Side-chain changes in a nanobody directed at a LuxR-type helix-turn-helix domain

A glutamate on a loop between two helices was the most distinctive residue of the site, an acidic side chain beside a largely nonpolar patch of leucines and alanines. It belonged to the target, an HTH luxR-type domain-containing protein from unclassified Chloroflexota. All structures and outcomes described here came from computational prediction, and none was measured experimentally.

Target sequence: MGGVRGGATANGLFSAREAEIVELIALGFEDKQIAVHLGISRRTVRTHLERLFSDLEVHSRAAAVALWMTAGRP

Starting nanobody (VHH) sequence: QVQLVESGGGLVQAGGSLKVSCAASGRTTDFYLMAWFRQAPGKEREFVSGITRRGNTFYADSVKGRFTISRDNTKNTVSLQMDSLKPEDTAVYYCAAYEIYPDSEDGGYISYYWGQGTQVTVSS

Modelled complex:
Amino acid sequence: MGGVRGGATANGLFSAREAEIVELIALGFEDKQIAVHLGISRRTVRTHLERLFSDLEVHSRAAAVALWMTAGRP
Amino acid sequence: QVQLVESGGGLVQAGGSLKVSCAASGRTTDFYLMAWFRQAPGKEREFVSGITRRGNTFYADSVKGRFTISRDNTKNTVSLQMDSLKPEDTAVYYCAAYEIYPDSEDGGYISYYWGQGTQVTVSS
């Protein structure tokens, strides 16, 4: 469902995979559930999050979600 | 009150260069992230480039290698040097600035501000 994603407006700030992960975190998914949903390992989910945190200089899942939800929004 | 004011837009021929700048006025603060977004007629506003407080840079795939973002923290100013411009780059370019409030109970509260935009038009 493309209409519930913010990913197109944030392309380049978040990678497509990072956006998928952060969106699922915003919906309350834990890493194991995210991994199952996306068909990847939990380690891969964690690696994406660690890179995201380092690159965007955010220090929590909540901060990453907040940025995702507000980026590109008026 | 924070206000962001963009400048430097204009008309340029394809292959040309243009630099847009954005200055924050009012409350002086050290923004966590300053960024450029753009919006072409009939399209959603899209991310172009961003730069963090520490200088980490981000670029949309469509502009990598052609655009360069820079930041002057002493003046709360962000600039975007746009080289090798294409007609597809035609849009209103908006400056955005983000603050993070690490003291909040949820640890992730963000305030954000938008400028009014500056038009960039690239003719073929």
């Amino acid at each position: 469902m493309g209409g519930v994603r913010g990913g197109a407006t944030a392309n380049g700030l978040f990678s497509a995979r990072e956006a998928e992960i952060v969106e699922l975190i915003a919906l309350g998914f834990e890493d194991k559930q995210i991994a199952v949903h996306l068909g990847i390992s939990r380690r891969t989910v964690r690696t994406h999050l660690e890179r995201l945190f380092s690159d965007l200089e955010v220090h929590s899942r909540a901060a990453a979600v907040a940025l995702w939800m507000t980026a590109g929004r008026p | 009150q924070v206000q962001l004011v963009e400048s430097g837009g204009g008309l340029v021929q394809a292959g040309g260069s243009l630099k847009v700048s954005c200055a924050a006025s009012g409350r002086t603060t050290d923004f966590y992230l300053m960024a450029w977004f753009r919006q072409a007629p009939g399209k959603e506003r899209e991310f172009v480039s961003g730069i963090t407080r520490r200088g980490n840079t981000f670029y949309a795939d469509s502009v990598k290698g052609r655009f360069t973002i820079s930041r002057d923290n002493t003046k709360n100013t962000v600039s975007l040097q746009m080289d090798s411009l294409k007609p597809e780059d035609t849009a209103v370019y908006y400056c955005a600035a983000y603050e993070i409030y690490p003291d909040s109970e949820d640890g992730g509260y963000i305030s954000y501000y938008w400028g009014q935009g500056t038009q960039v038009t690239v003719s073929s």

Residues were numbered sequentially along each chain, not by an antibody scheme. In the starting model, the target's glutamate, Glu57, hydrogen-bonded to Thr52 and Asn56 of the binder's CDR2, while nearby Phe58 lay against target Leu13, Asp55 and Leu56. Tyr32 in CDR1 and Tyr98 and Ile110 in CDR3 met target Leu67. Framework residues Phe47 and Trp114 held the target's N-terminal and C-terminal stretches, respectively. Each step changed the binder and was compared with the parent sequence, the best design up to that point.

Asn56Arg/Gly108Met/Tyr112Asn underperformed in silico, and the starting sequence was retained. In CDR2, Arg56 formed a salt bridge with target Asp55 but gave up the asparagine's hydrogen bonds to Glu57 and the Asp55 backbone. In CDR3, Met108 reached target Ala63, while Asn112 bonded to the backbone of target Thr70 and Arg73, replacing the tyrosine's packing on Thr70 and bond to Pro74. The new contacts apparently did not repay those lost.

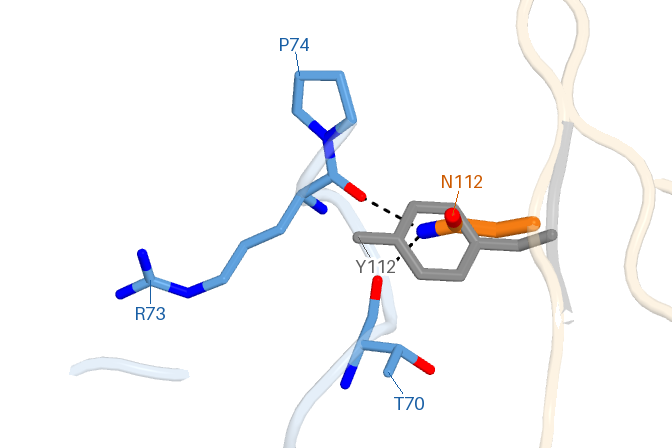
Tyr112Asn beside target Thr70, Arg73 and Pro74, with the old side chain gray, the new one orange and target residues blue, as in all close-ups. In every panel, a dashed line is a polar contact in that particular model; the description keeps to bonds found in a majority of the models.

Leu33Arg/Tyr98Leu/Gly108Tyr was predicted to weaken binding greatly. The variant could not be placed reliably on the target and was discarded. Leu33 in CDR1 had rested on target Leu13, and Tyr98 on target Leu67. A charge against leucine, a lost ring or new bulk beside target Ala63 could each have been responsible.

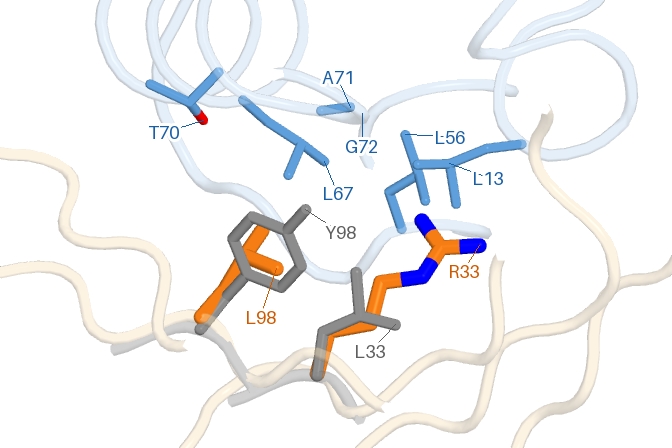
Leu33Arg and Tyr98Leu, laid onto the parent's pose, near target Leu13, Leu67 and Ala71.

Phe58His/Gly107Arg/Tyr112Asp also fell far short of the parent in silico. His58 kept the phenylalanine's neighbours and added a bond to the backbone of target Asp55, Arg107 only grazed target Ala62, and Asp112 lost the tyrosine's hold on target Thr70 and Pro74. Around target Glu57, the binder gained a salt bridge from Arg54 but lost the hydrogen bond from Asn56. Two aromatic contacts had become more polar at once, so their costs could not be separated.

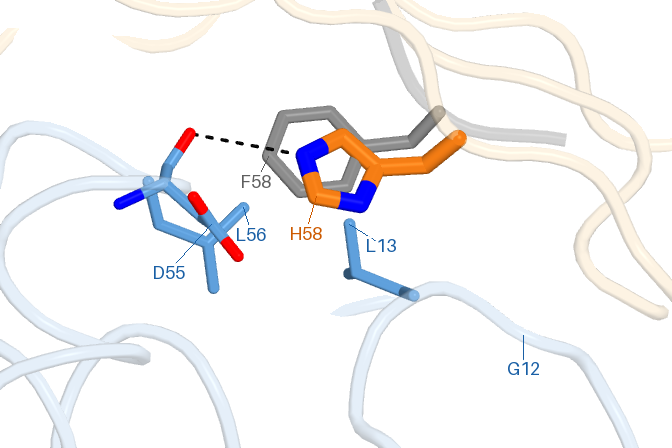
Phe58His among target Leu13, Asp55 and Leu56.

Thr52Asn/Arg53His/Phe58Tyr, all in CDR2, underperformed severely in silico and gave no dependable model of the complex. Thr52 had both packed against and hydrogen-bonded to target Glu57, whereas Arg53 had scarcely reached it. Asparagine lacks threonine's methyl group, and tyrosine would have brought a hydroxyl toward the target's leucines, so either could have disturbed the fit.

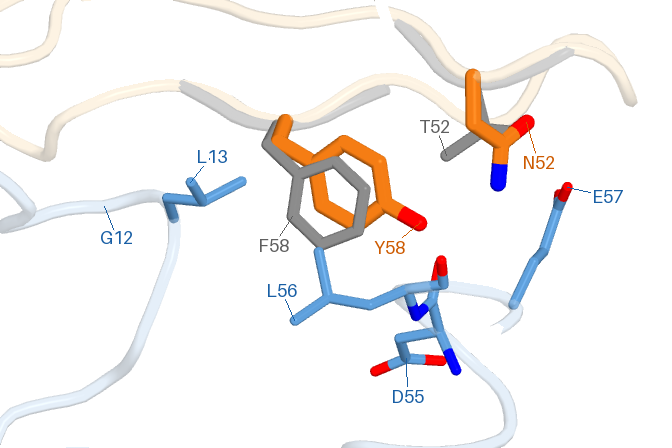
Phe58Tyr and Thr52Asn, laid onto the parent's pose, near target Leu13, Leu56 and Glu57.

Asp106Tyr/Gly107Glu/Ile110Val, all in CDR3, was predicted to strengthen binding and became the parent sequence. Tyr106 and Glu107, like their predecessors, only brushed the target around Ala62. The shorter Val110 stayed on target Ala66 but let go of Leu67. Elsewhere, binder Tyr98 gained a hydrogen bond to the backbone of target Gly72, and binder Asp103 packed against target His59 and bonded to its backbone. The benefit may therefore have come from a resettling of the loop, though no single change could be credited.

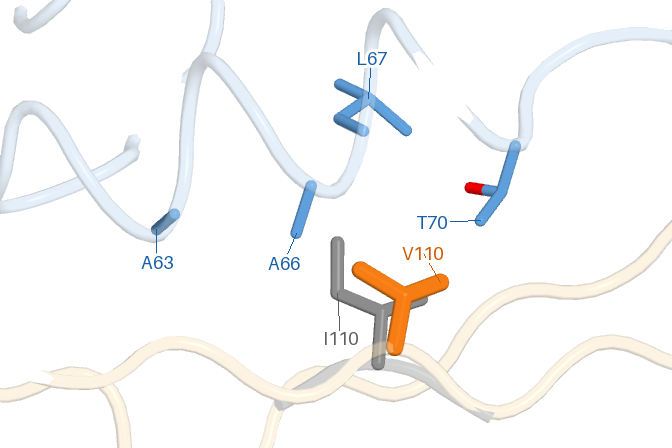
Ile110Val beside target Ala66, Leu67 and Thr70.

Arg54Asn/Glu105Gln/Gly108Trp sharply weakened predicted binding and was dropped. Asn54 still engaged target Glu57, though without the arginine's complementary charge, and Gln105 lost an already marginal contact. Trp108 packed on target Ala63 and bonded to Ser60, but binder Asp103 and Ser104 lost their bonds to target His59 and Ser60. The large indole may have pushed that part of CDR3 aside.

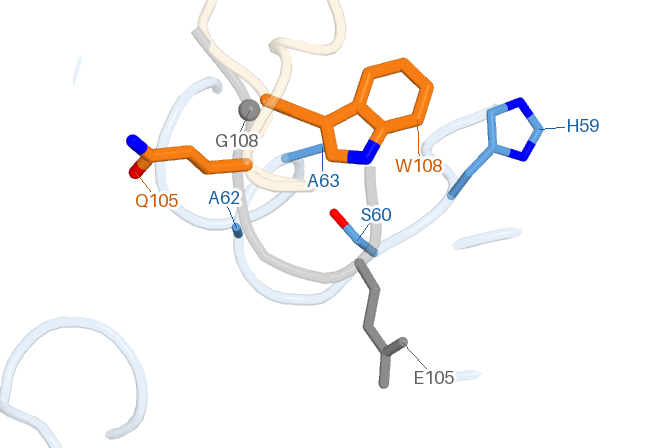
Gly108Trp and Glu105Gln near target His59, Ser60, Ala62 and Ala63.

With Thr52Arg/Tyr98Asp/Tyr112Gly, the binder underperformed in silico by a wide margin, and its position became uncertain. The changes removed the rings lying on target Leu67 and Ala71 and on Thr70 and Arg73, and put a long side chain where threonine had fitted against target Leu56 and Glu57. Any attraction between Arg52 and that glutamate was evidently insufficient.

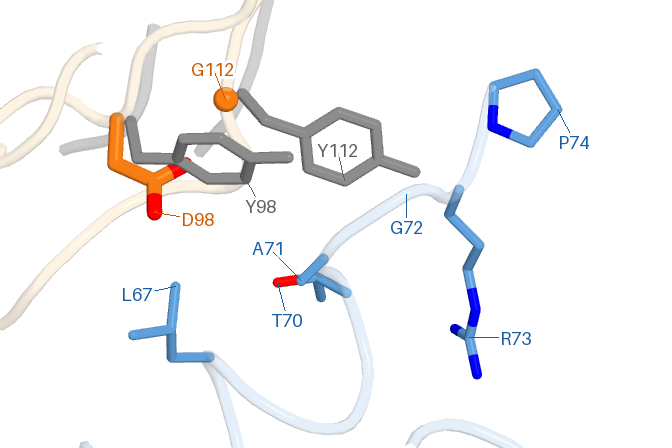
Tyr98Asp and Tyr112Gly, laid onto the parent's pose, near target Leu67, Thr70, Ala71 and Arg73.

Arg53Ile/Phe58Tyr/Tyr112Ile brought a large predicted loss of binding, again without a trustworthy pose. Arg53 had been peripheral, which made the added hydroxyl near target Leu13 and Leu56, or the loss of the flat ring over target Thr70 and Arg73, the likelier cause.

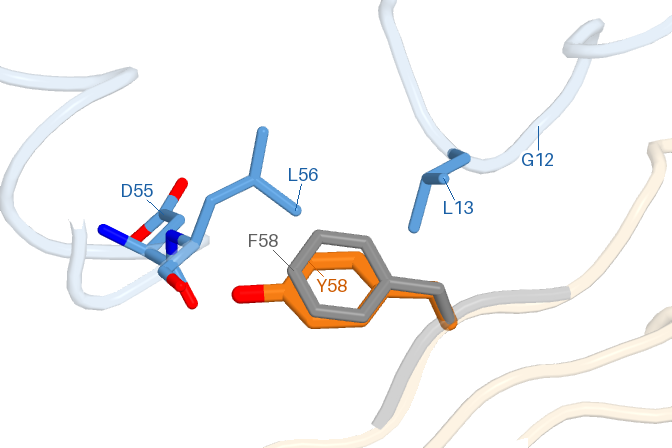
Phe58Tyr, laid onto the parent's pose, near target Gly12, Leu13, Asp55 and Leu56.

Phe58His alone underperformed the parent heavily in silico. Histidine again touched target Leu13, Asp55 and Leu56 and bonded to the Asp55 backbone, while binder Tyr32 slipped off target Leu67. This isolated change suggested that the two leucines were better covered by a nonpolar ring, and that an extra hydrogen bond was poor compensation.

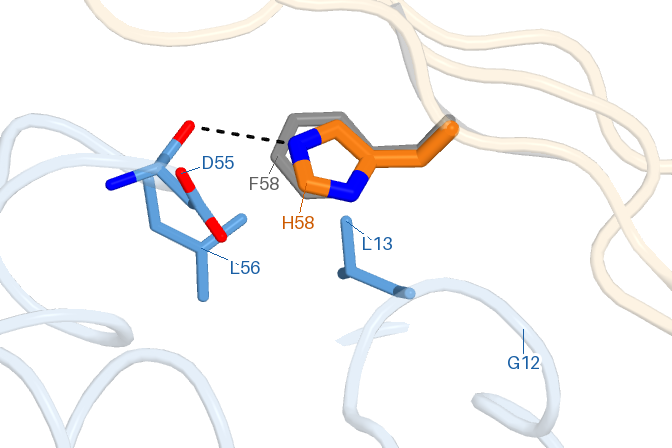
Phe58His against target Gly12, Leu13, Asp55 and Leu56.

Tyr32Phe left predicted binding essentially unchanged, and the parent was kept. Without the hydroxyl, this CDR1 residue lost its bond to the backbone of target Leu56 and its packing on Leu56 and Glu57, but stayed on Val58 and Leu67. Binder Leu33 gained contact with target Leu67, while binder Tyr98 and Asp103 lost their bonds to target Gly72 and His59. The hydroxyl thus appeared dispensable.

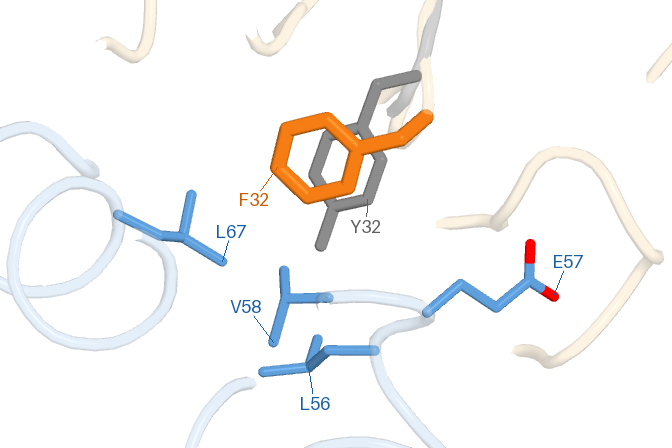
Tyr32Phe beside target Leu56, Glu57, Val58 and Leu67.

Phe58Trp/Asp103Glu/Gly108Glu was predicted to weaken binding drastically, and no credible pose emerged. Tryptophan may have been too large for the space at target Leu13 and Leu56. The other changes lengthened the side chain bonded to target His59 and Ser60 and placed a charge beside target Ala62, Ala63 and Ala66, so the cause remained ambiguous.

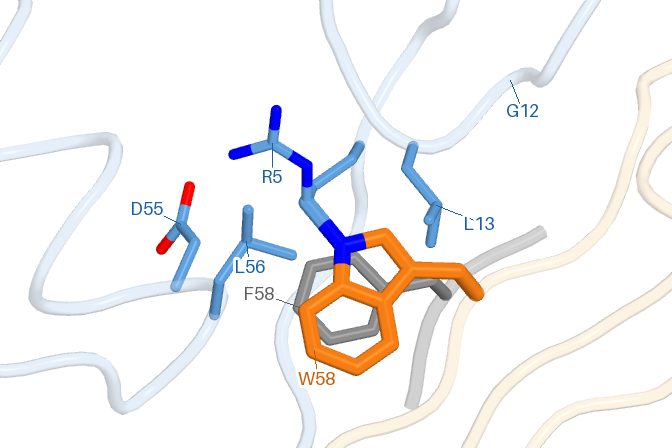
Phe58Trp near target Arg5, Leu13, Asp55 and Leu56.

Tyr32His outperformed the parent in silico and was carried forward. In this model His32 had no persistent contact with the target, giving up the tyrosine's interactions with Leu56, Glu57, Val58 and Leu67. Binder Leu33 gained target Leu67, but it had also done so with Phe32, which brought no benefit. The contacts did not explain the improvement.

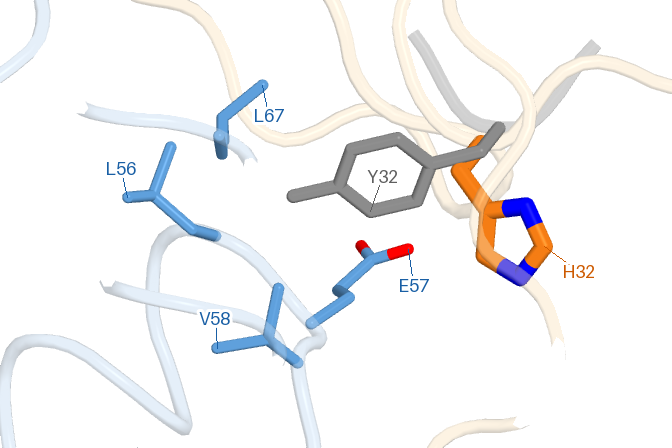
Tyr32His near target Leu56, Glu57, Val58 and Leu67.

Thr52Asn/Tyr106His/Val110Leu proved far weaker than the new parent in silico and could not be docked with confidence. Tyr106 had only skimmed target Ala62, whereas Thr52 had sat against target Leu56 and Glu57, and Val110 against Ala66. Every variant lacking Thr52 had lost its pose, which implicated the threonine, although it was never changed alone.

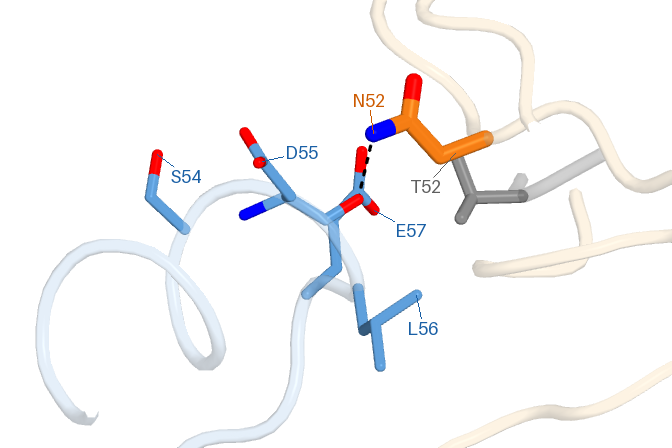
Thr52Asn, laid onto the parent's pose, near target Asp55, Leu56 and Glu57.

Tyr59Gln/Asp103Lys/Tyr106Met performed on a par with the parent in silico and was not adopted. Position 59 in CDR2 remained at the fringe of target Gly12. Lys103 lost the aspartate's contacts with target His59, Met106 made no lasting contact, and binder Ser104 lost its bond to target Ser60. That even a charge reversal was tolerated suggested these particular contacts contributed little.

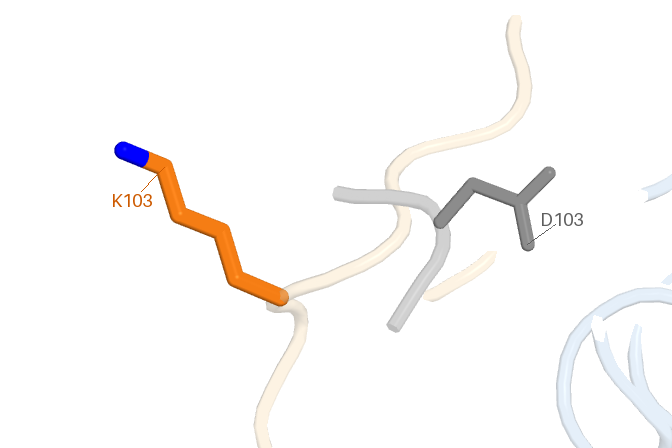
Asp103Lys, with the old binder laid onto the new pose and no target residue close enough to be drawn.

Tyr98Asn by itself severely weakened predicted binding and left the pose unresolved. The tyrosine had covered target Leu67 and Ala71 while bonding to the backbone of Gly72, and a short amide was unlikely to do both. Because the starting design had a pose without that bond, the ring's packing was probably the greater loss, consistent with the earlier leucine and aspartate variants.

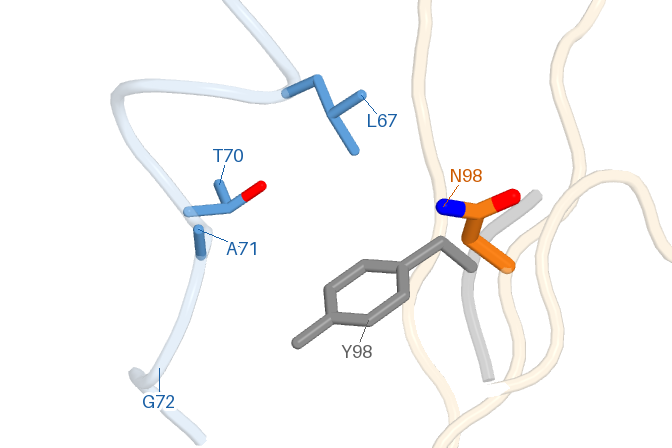
Tyr98Asn, laid onto the parent's pose, near target Leu67, Ala71 and Gly72.

Val110Met underperformed in silico and was set aside. Methionine kept target Ala66 and also reached Leu67, yet binder Tyr98 and Ser104 lost their bonds to target Gly72 and Ser60. The Tyr98 bond had been absent with Ile110 too, hinting that a compact side chain let CDR3 sit better on this helix.

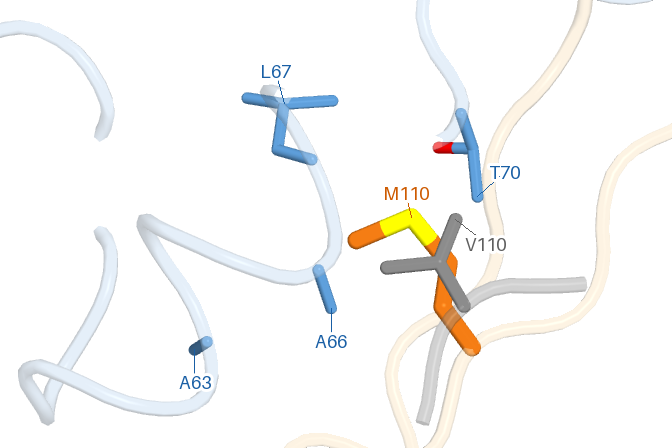
Val110Met beside target Ala63, Ala66 and Leu67.

Pro102Asp/Glu105Pro/Gly108Ala, all in CDR3, outperformed the parent in silico and replaced it. Where proline had made no stable contact, Asp102 hydrogen-bonded to target Ser60 and the His59 backbone and packed on His59 and Ala63. Ala108 settled on target Ala62 and Ala63, which glycine had only approached, while Pro105 stayed peripheral. Binder Ile100 gained target Leu67, whereas binder Asp103 no longer packed on target His59 and binder Ser104 lost its bond to target Ser60. Aspartate suited the loop's hydrogen-bond donors and alanine the small helix residues, but their contributions were not separated.

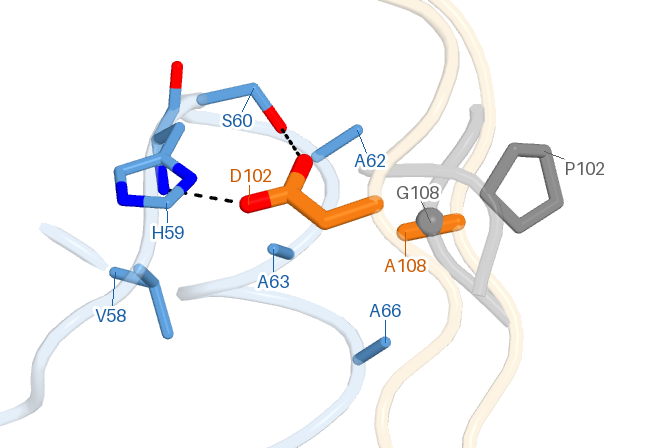
Gly108Ala and Pro102Asp near target His59, Ser60, Ala62 and Ala63.

This variant was the best overall and far outperformed the starting design in silico. It carried Tyr32His/Pro102Asp/Glu105Pro/Asp106Tyr/Gly107Glu/Gly108Ala/Ile110Val. In its confidently modelled interface, binder His32 now packed on target Glu57 and bonded to the backbone of Leu56 and Glu57.

Final sequence: QVQLVESGGGLVQAGGSLKVSCAASGRTTDFHLMAWFRQAPGKEREFVSGITRRGNTFYADSVKGRFTISRDNTKNTVSLQMDSLKPEDTAVYYCAAYEIYDDSPYEAYVSYYWGQGTQVTVSS

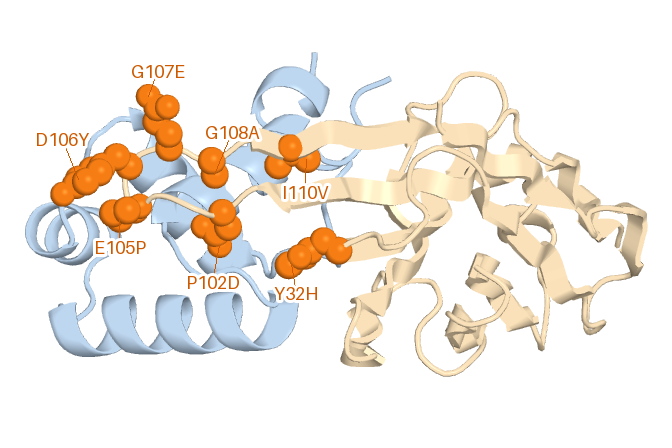
The whole final complex, with the target pale blue, the binder pale orange and side chains that differ from the start shown as orange spheres.

Taken together, the predictions favored two aromatic anchors on the binder, each tested by a single change: Phe58 on target Leu13 and Leu56, and Tyr98 on target Leu67 and Ala71. They also favored histidine over tyrosine at binder position 32, and valine over methionine at position 110, facing target Ala66. Evidence from combined changes supported keeping Thr52, Arg54 and Asn56 around target Glu57 and Tyr112 over target Thr70, and placing aspartate at 102 for target His59 and Ser60, with alanine at 108 for target Ala62 and Ala63. The framework contacts of Phe47 and Trp114 persisted but went untested. The models argued against polar or larger rings at binder position 58, smaller side chains at 98, bulk at 108, and trading nonpolar packing for an additional hydrogen bond.